Substitutions in a minibinder against 8-oxo-dGTP diphosphatase

The target is 8-oxo-dGTP diphosphatase from Desulfovibrionaceae.

Target sequence: MEEKARIEVVGGILWRGGSFLAAQRPEGHPQAGFWEFPGGKVEPGESLEAALARELAEELSLSVRNPRLWRTVEHDYDFRSVRLHFFHITEFSGEPVANDGQAFRWVTPEEALTLPFLEADRPLLFDLSRP

Starting binder sequence: SMSVEEVRRLIQEWSDDAEFRRQFEEVARRYLAAVRDGSPAGRAEARRLYKIAADFIIVLVLLNS

The two are predicted to dock like this:
Amino acid sequence: MEEKARIEVVGGILWRGGSFLAAQRPEGHPQAGFWEFPGGKVEPGESLEAALARELAEELSLSVRNPRLWRTVEHDYDFRSVRLHFFHITEFSGEPVANDGQAFRWVTPEEALTLPFLEADRPLLFDLSRP
Amino acid sequence: SMSVEEVRRLIQEWSDDAEFRRQFEEVARRYLAAVRDGSPAGRAEARRLYKIAADFIIVLVLLNS
Repeated sequence: MEEKARIEVVGGILWRGGSFLAAQRPEGHPQAGFWEFPGGKVEPGESLEAALARELAEELSLSVRNPRLWRTVEHDYDFRSVRLHFFHITEFSGEPVANDGQAFRWVTPEEALTLPFLEADRPLLFDLSRP
Repeated sequence: SMSVEEVRRLIQEWSDDAEFRRQFEEVARRYLAAVRDGSPAGRAEARRLYKIAADFIIVLVLLNS
């Protein structure tokens, strides 16, 4: 049996004060209406930081600096292995623009716990809400 | 909750990954066979396979994020 394919994904936790930016999946997409950290799939040959910068520029028109890897989470599904890399980002320029039709909301970790976040992202919300 | 047919439609619409689609179709085939079986073992297998089928949506979402 060959090893199953691995997917690498990056997500950004963009902070403005005590709130971070949550993105809502647009109508017509799988799991429309669910909230997530902005980001996306790492492309072949791409570093995690390059993928993060590319995704945030594409999705939000933001230029980010000094992202700091905070957490790597693995999900081992029968048909794919998924590794999610989450970065704290406190330095960025520009204002978020909804380039993909997503709604955005600045939320505290406590507020985020009341939102329907993607299951893959939800464990991180608990950790972000700790004192 | 989403049926296996609804999951199939989403995968066909949102993925052009032939291996991903083939893997889902194999899970769907085994699910339907387990449902047709109807025994306690068949029902347990169907529940297990449905959970796997639902995981395809989770991965599909991550691939299209």

Every structure and every change in binding described here is a computed prediction, and none has been measured.

Problem. True or false: making D55N, V59T and V61A together in the starting binder is predicted to strengthen binding.

Solution. False; predicted binding gets much weaker. All three sit in the binder's third helix. D55 and V59 both lie against target Y77 and F79, whereas N55 keeps only Y77 and T59 touches R80 instead. A61 retains target P30 and Q31 and makes a backbone hydrogen bond to R25, but gives up V61's packing with R25 and L118. Reduced nonpolar contact is a plausible cause, though no single substitution can be blamed. The starting binder remains the parent sequence, the best design so far, from which each mutant is made and against which it is judged.

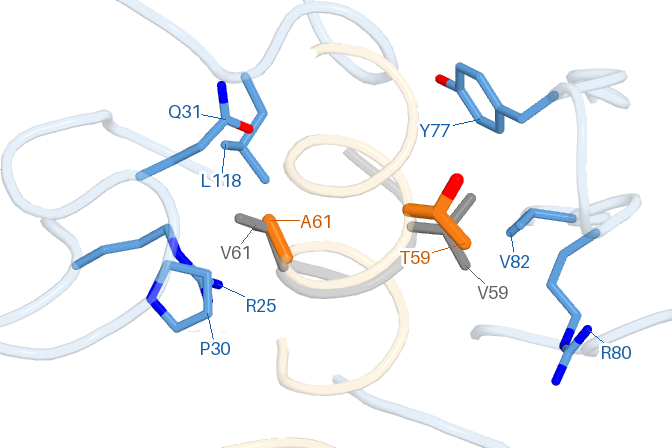
V61A and V59T near target R25, P30, Y77 and R80, with old side chains gray, new ones orange and target residues blue. In every panel, a dashed line is a polar contact in that particular model; only those that persist from model to model count as bonds in the text.

Problem. What is the predicted binding outcome of L62V?

Solution. A reduction. Binder L62, in the third helix, rests against target L84, and the shorter valine touches both V9 and L84. Elsewhere, binder Q23 gains contact with target F79 while binder I52 loses D78 and F79. A short, branched side chain may suit this site only at the cost of packing farther along the helix. The parent keeps L62.

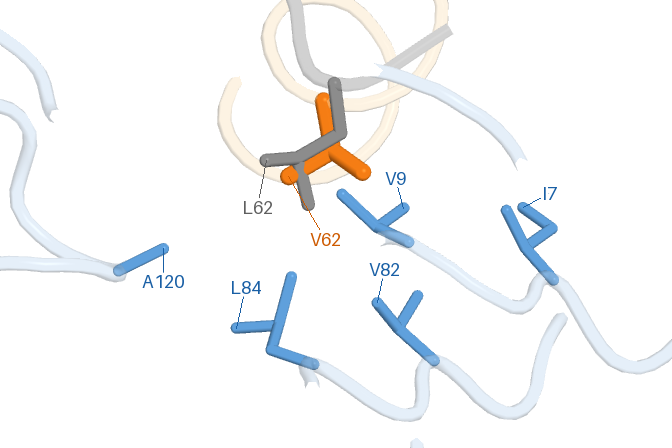
L62V with target V9, V82 and L84.

Problem. Is the L10Y mutant predicted to improve on the parent sequence?

Solution. No, it is a step backward. L10, in the binder's first helix, has no consistent contact with the target. Tyrosine reaches target P30, while binder I52 loses touch with target D78. Aromatic rings often pair well with proline, so the contacts do not clearly explain the decline. The parent is unchanged.

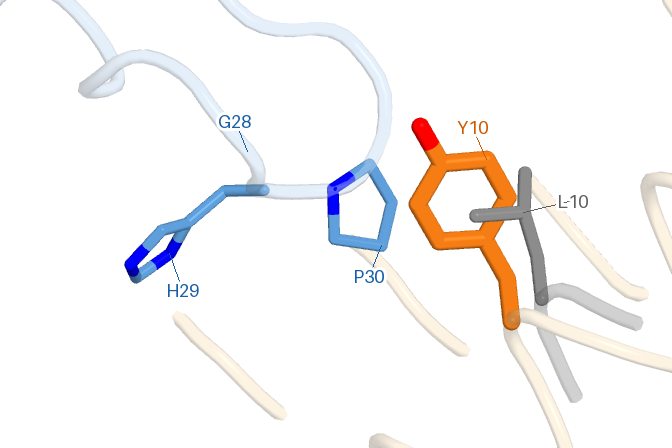
L10Y beside target G28, H29 and P30.

Problem. If F20L were adopted, would it be worth keeping for binding purposes?

Solution. Yes, predicted binding improves with it. Position 20, in the binder's second helix, lies against target F79 as either phenylalanine or leucine, and in the mutant binder Q23 also reaches F79. The smaller side chain may keep the hydrophobic contact while letting the helix settle more comfortably around that ring. F20L joins the parent sequence.

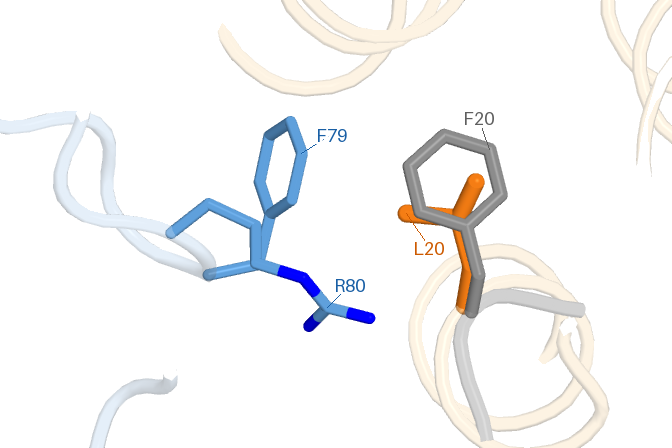
F20L with target F79 and R80.

Problem. True or false: a mutant combining L10Y, I58P and L63E is expected to outperform the parent sequence.

Solution. True, it is predicted to bind better. Binder Y10 again reaches target P30. In the third helix, I58 only grazes target Y77 and A120, whereas P58 sits against Y77, even though proline often disturbs helices. L63 touches target I7 and K41; E63 keeps I7 and forms a salt bridge with R80. Binder Q23 loses its contact with F79. The gain belongs to the combination, and it is notable that L10Y alone was unfavorable in the previous parent. All three substitutions are carried forward.

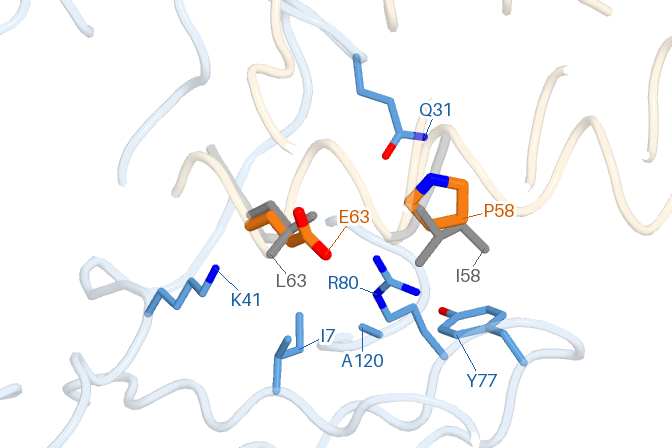
L63E and I58P with target I7, K41, Y77 and R80.

Problem. What does Q23R do to predicted binding?

Solution. It causes a large reduction. Q23, in the binder's second helix, hydrogen bonds to target R80. Arginine loses that bond and lies against F79 instead, while binder I52 comes away from F79 and binder L60 from P30. A positive side chain is probably a poor neighbor for the positive R80, to which glutamine can offer a hydrogen bond acceptor. Q23 stays.

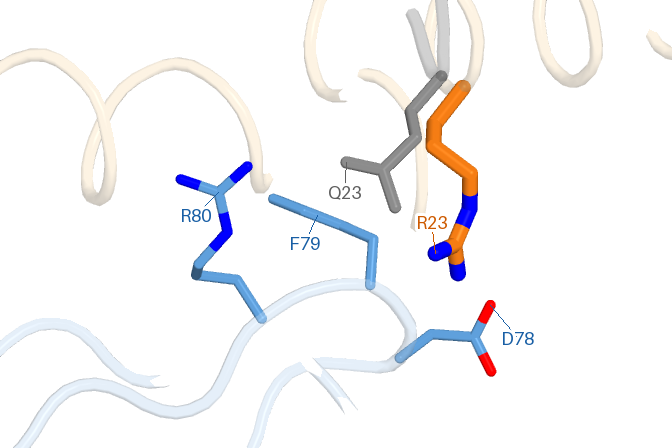
Q23R near target D78, F79 and R80.

Problem. Would the I52F mutant be expected to bind the target better than the parent sequence does?

Solution. No, it is a long step backward in the prediction. Both residues contact target D78 and F79 from the binder's third helix, but the rest of that helix changes partners. Binder V61 and N64 gain backbone hydrogen bonds to target R25, and L62 reaches target H75. Meanwhile I57 loses target Q31, L60 loses P30, and V61 no longer packs with R25. The bulkier ring may lever the helix out of its preferred seat. The parent retains I52.

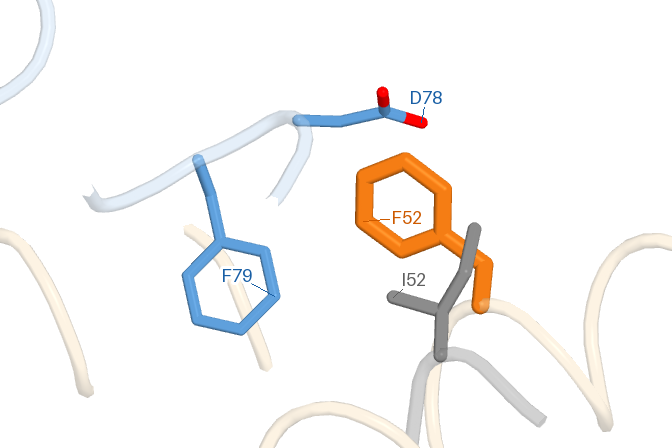
I52F against target D78 and F79.

Problem. Going by the predictions, would I57V be worth adopting?

Solution. No, predicted binding declines sharply. I57, in the binder's third helix, touches target Q31, and with valine the binder cannot be placed reliably on the target. That one contact hardly explains so large an effect from removing a single carbon. I57 is kept.

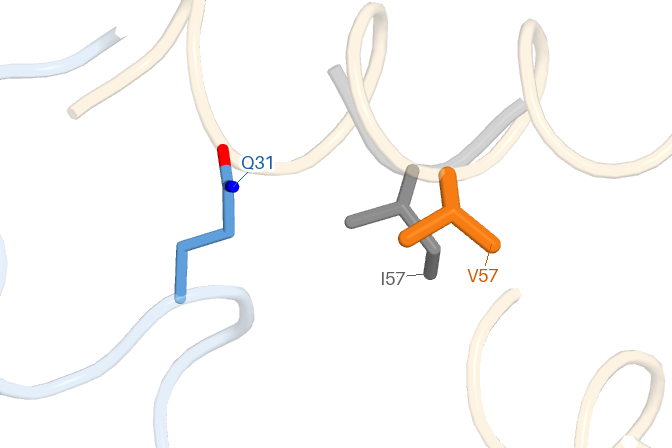
I57V near target Q31, with the mutant overlaid on the parent's pose.

Problem. True or false: the L62R mutant would beat the parent sequence in predicted binding.

Solution. True, it would outperform it. Binder L62 lies against target V82 and L84. Arginine keeps both, adds V9 and forms a salt bridge with D121. Nearby, binder E63 gains a salt bridge with target K41, and the terminal S65 meets G40 and makes a backbone hydrogen bond with K41, although binder V61 loses L118. Arginine seems to suit this site because its long hydrocarbon stem can cover the nonpolar strand residues while its charged tip reaches an acid. L62R enters the parent sequence.

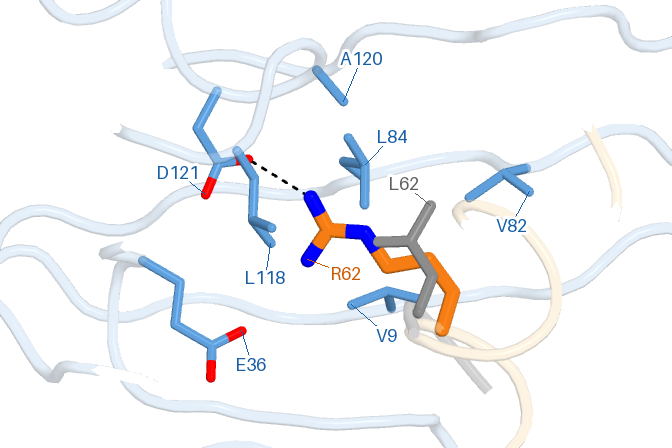
L62R among target V9, E36, V82, L84 and D121.

Problem. True or false: D17A, L20I and F56Y together strengthen predicted binding.

Solution. False; modelled binding gets far weaker, and no dependable binding arrangement emerges. In the parent, binder loop residue D17 forms a salt bridge with target R80, while L20 and F56 contact F79 from the second and third helices. Alanine removes the charge, isoleucine changes the branching and tyrosine adds a hydroxyl. Any of these could upset the fit around F79 and R80, and none is kept.

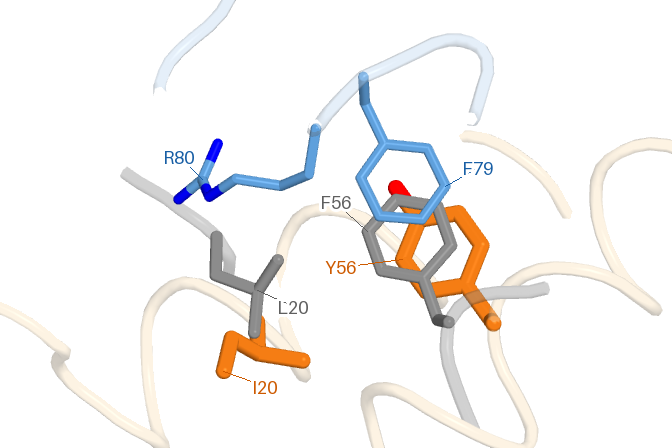
L20I and F56Y near target F79 and R80, superimposed on the parent's pose.

Problem. What is the expected binding outcome of R62I?

Solution. A large reduction. Isoleucine still touches target V9 and V82 but loses L84 and the salt bridge with D121. The binder's Q23 hydrogen bond to R80, I52 contact with F79 and E63 salt bridge with K41 also disappear. Taken with the valine and leucine results, this suggests that position 62 benefits from reach and positive charge, and is poorly served by branching next to the backbone. R62 stays.

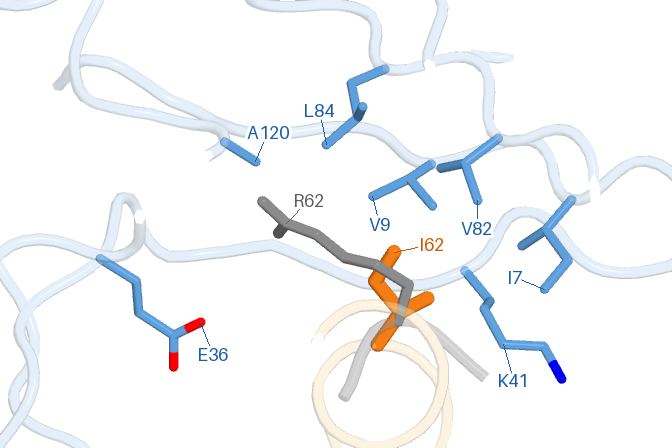
R62I with target V9, E36, V82 and L84.

Problem. Is L20S predicted to be an improvement on the parent sequence?

Solution. No, it is a major step backward. Binder L20 lies against target F79, whereas the serine mutant yields no trustworthy complex. Leucine does better than phenylalanine here, but shrinking further to a polar residue probably leaves too little hydrophobic surface for F79 or for the binder's own core. The parent keeps L20.

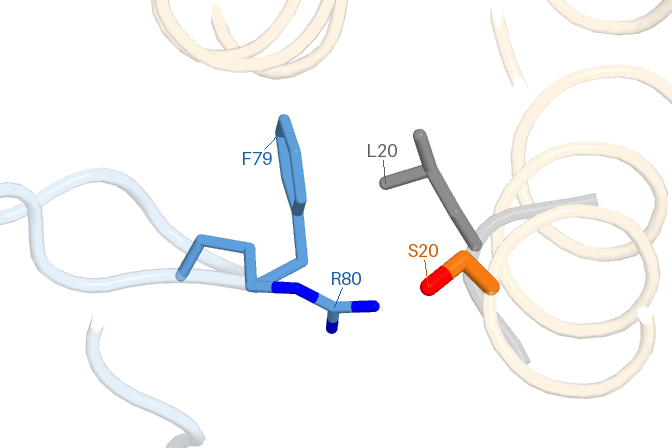
L20S near target F79 and R80, shown on the parent's pose.

Problem. If L20F, R62L and S65Q were adopted together, would they be worth keeping?

Solution. No, predicted binding falls steeply, and the binder's position becomes uncertain. Two substitutions undo earlier gains, restoring the larger ring beside target F79 and removing the charge that pairs with target D121. The third replaces binder S65, which touches target G40 and hydrogen bonds to the backbone of K41. The reversions are reasonable suspects, but the share due to S65Q is unknown. The parent stands.

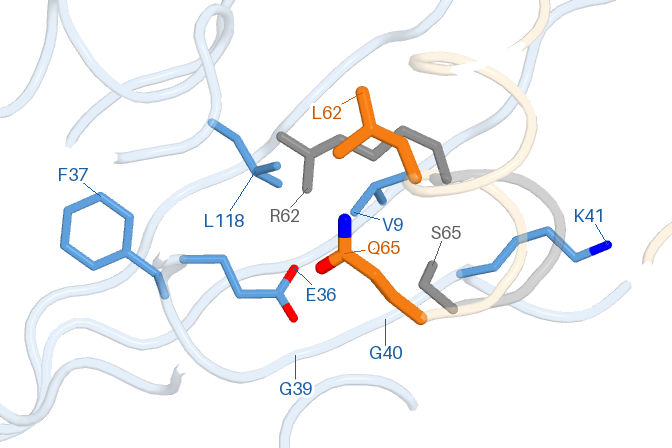
R62L and S65Q near target V9, E36, G40 and K41, overlaid on the parent's pose.

Problem. True or false: a mutant carrying P58K, V59A and E63D is predicted to outperform the parent sequence.

Solution. False, it would underperform badly, with no reliable model of the complex. In the parent's third helix, P58 touches target Y77, and V59 touches Y77, F79 and R80. E63 contacts I7 and forms salt bridges with K41 and R80. Lysine puts a long charged chain beside Y77, alanine removes nonpolar bulk, and aspartate keeps the charge with less reach. Their effects cannot be separated, and all are dropped.

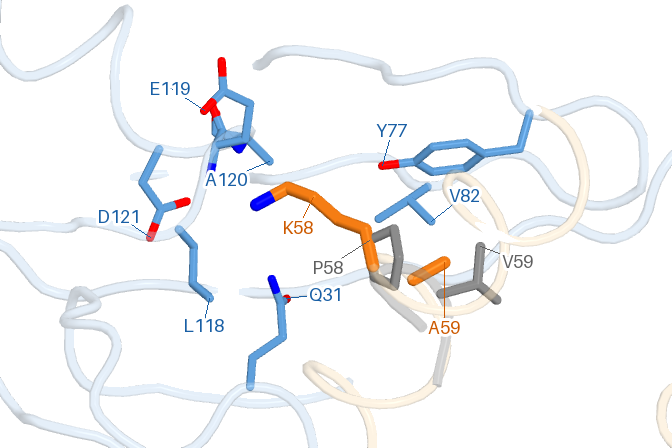
P58K and V59A near target Y77, V82 and A120, placed on the parent's pose.

Problem. True or false: E63Q strengthens predicted binding to the target.

Solution. False; predicted binding is essentially unchanged. Binder Q63 keeps the contact with target I7 and the backbone hydrogen bond to K41, but loses the salt bridges with K41 and R80. Those charge pairs apparently add little on balance, perhaps because water competes for them. This also cautions against crediting the earlier triple mutant's gain to the charge of E63. With no advantage to the change, E63 remains.

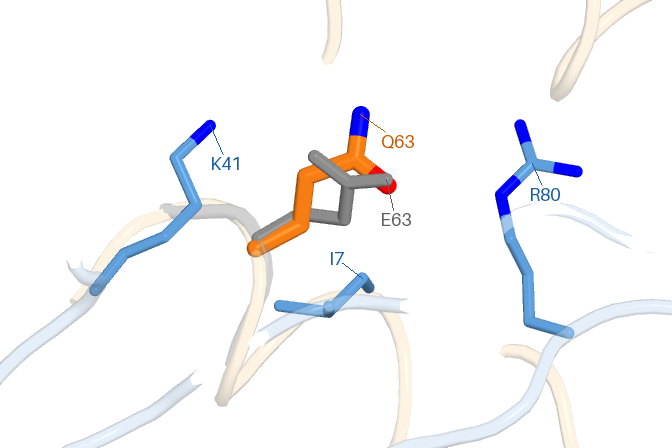
E63Q with target I7, K41 and R80.

Problem. What is the modelled binding outcome of F56Q?

Solution. A large reduction. Binder F56 lies against target F79. Glutamine instead touches Y77 and D78 and hydrogen bonds to D78, including its backbone, and the binder shifts on the target. Binder M2 reaches target P30 and Y10 reaches G28 and H29, but W14 loses H29 and P30, and I52 loses F79. The new polar bonds appear to be a poor trade for aromatic packing. F56 is retained.

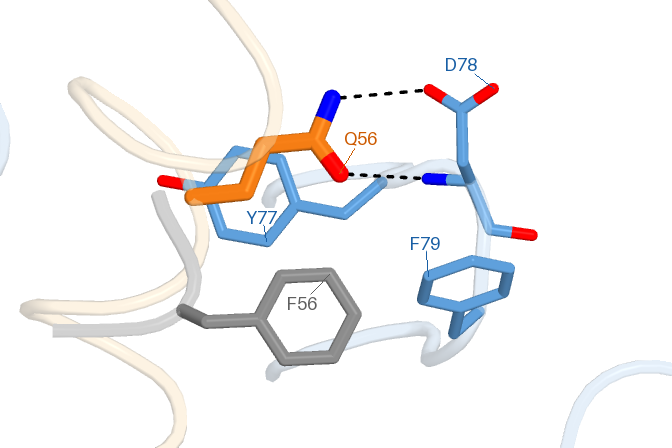
F56Q with target Y77, D78 and F79, with the parent binder overlaid on the mutant's pose.

Problem. Is the mutant with Y10K, W14F and S65E predicted to improve on the parent sequence?

Solution. No, it is predicted to be far worse, and no convincing placement is found. In the parent's first helix, Y10 touches target P30 and W14 covers H29 and P30, while S65 sits by target G40 and K41. Removing one ring and shrinking the other may loosen the hold on the P30 loop, but the acid added at the binder's far end could also contribute. The parent is unchanged.

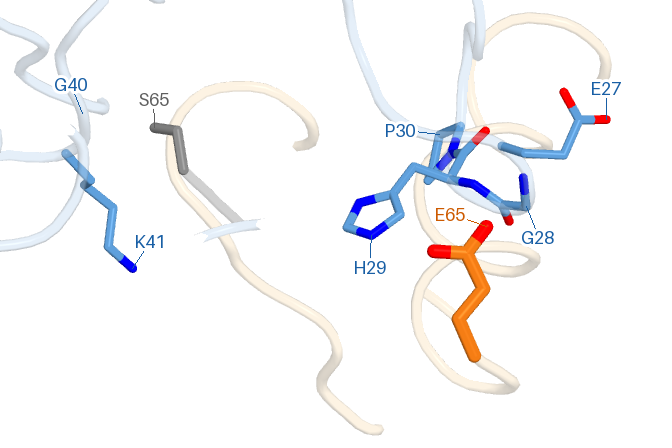
S65E with target G40 and K41 and the E27 to P30 stretch, superimposed on the parent's pose.

Problem. Would L20E, R62E and E63R, taken together, be worth adopting for binding purposes?

Solution. No, predicted binding declines greatly, leaving no dependable pose. In the parent's arrangement, E20 would put a charge against target F79, E62 would face the negative D121, and R63 would face the positive K41 and R80. Swapping neighboring charges preserves their sum but mismatches each with its partner. Any of these problems could contribute, and the set is discarded.

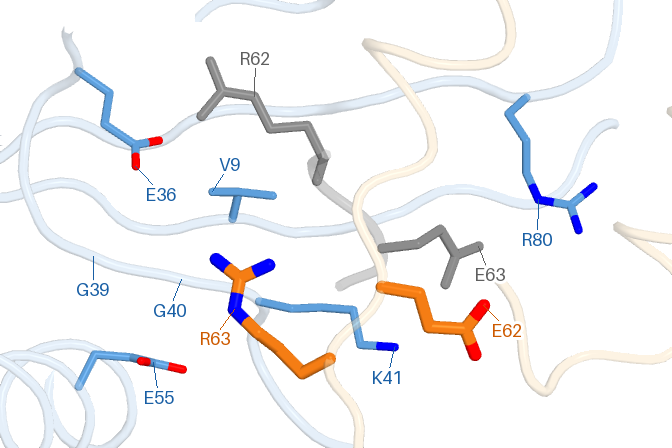
E63R and R62E near target E36, K41, E55 and R80, shown on the parent's pose.

Problem. True or false: the V59W mutant is expected to outperform the parent sequence.

Solution. False, it is predicted to underperform by a wide margin. Binder V59 nestles against target Y77, F79 and R80, and with tryptophan the complex cannot be modelled with confidence. The space probably cannot take so large a ring system. V59 stays.

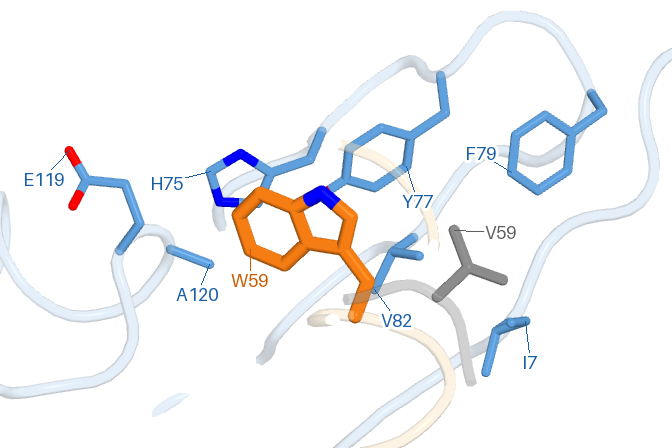
V59W near target Y77, F79 and V82, overlaid on the parent's pose.

The best design overall carries L10Y, F20L, I58P, L62R and L63E. It is predicted to bind far better than the starting binder, and its interface is modelled with confidence.

Final binder sequence: SMSVEEVRRYIQEWSDDAELRRQFEEVARRYLAAVRDGSPAGRAEARRLYKIAADFIPVLVRENS

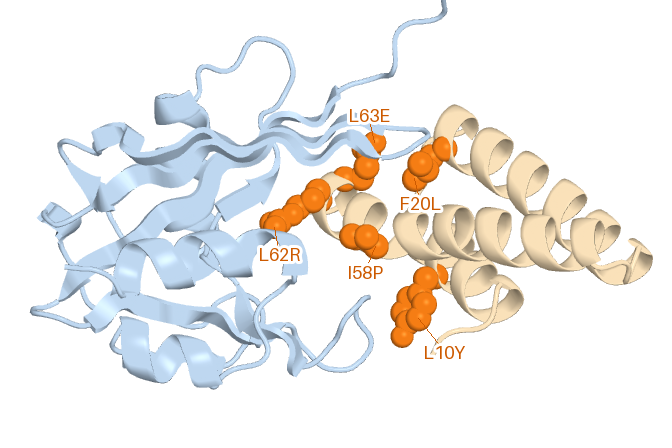
The whole final complex, with the target pale blue, the binder pale orange and side chains that differ from the start as orange spheres.

The predictions favor a close hydrophobic fit around target Y77 and F79. On the binder, that means leucine at 20, isoleucine at 52, phenylalanine at 56 and valine at 59, with D55 and P58 alongside. Extra bulk at 20, 52 or 59 is disfavored, as are polar replacements such as serine at 20 or glutamine at 56. Target R80 is met by the acidic D17 and the neutral hydrogen bonding partner Q23, and arginine at 23 is best avoided.

The target's P30 and Q31 loop is covered by the binder's aromatic Y10 and W14 and its aliphatic I57, L60 and V61. Of these, I57 does not tolerate even trimming to valine, and Y10 is favored only as part of a combination.

At binder position 62, the predictions favor a long, positive side chain that lies across target V9, V82 and L84 and reaches D121, and they disfavor valine or isoleucine. At 63, glutamate and glutamine serve about equally, both keeping the contact with target I7 and the backbone bond to K41, while S65 sits against G40 and K41. Throughout, the modelled interface rewards side chains of fitting size and charge, and new contacts are a poor bargain when they come at the cost of established packing around F79 and P30.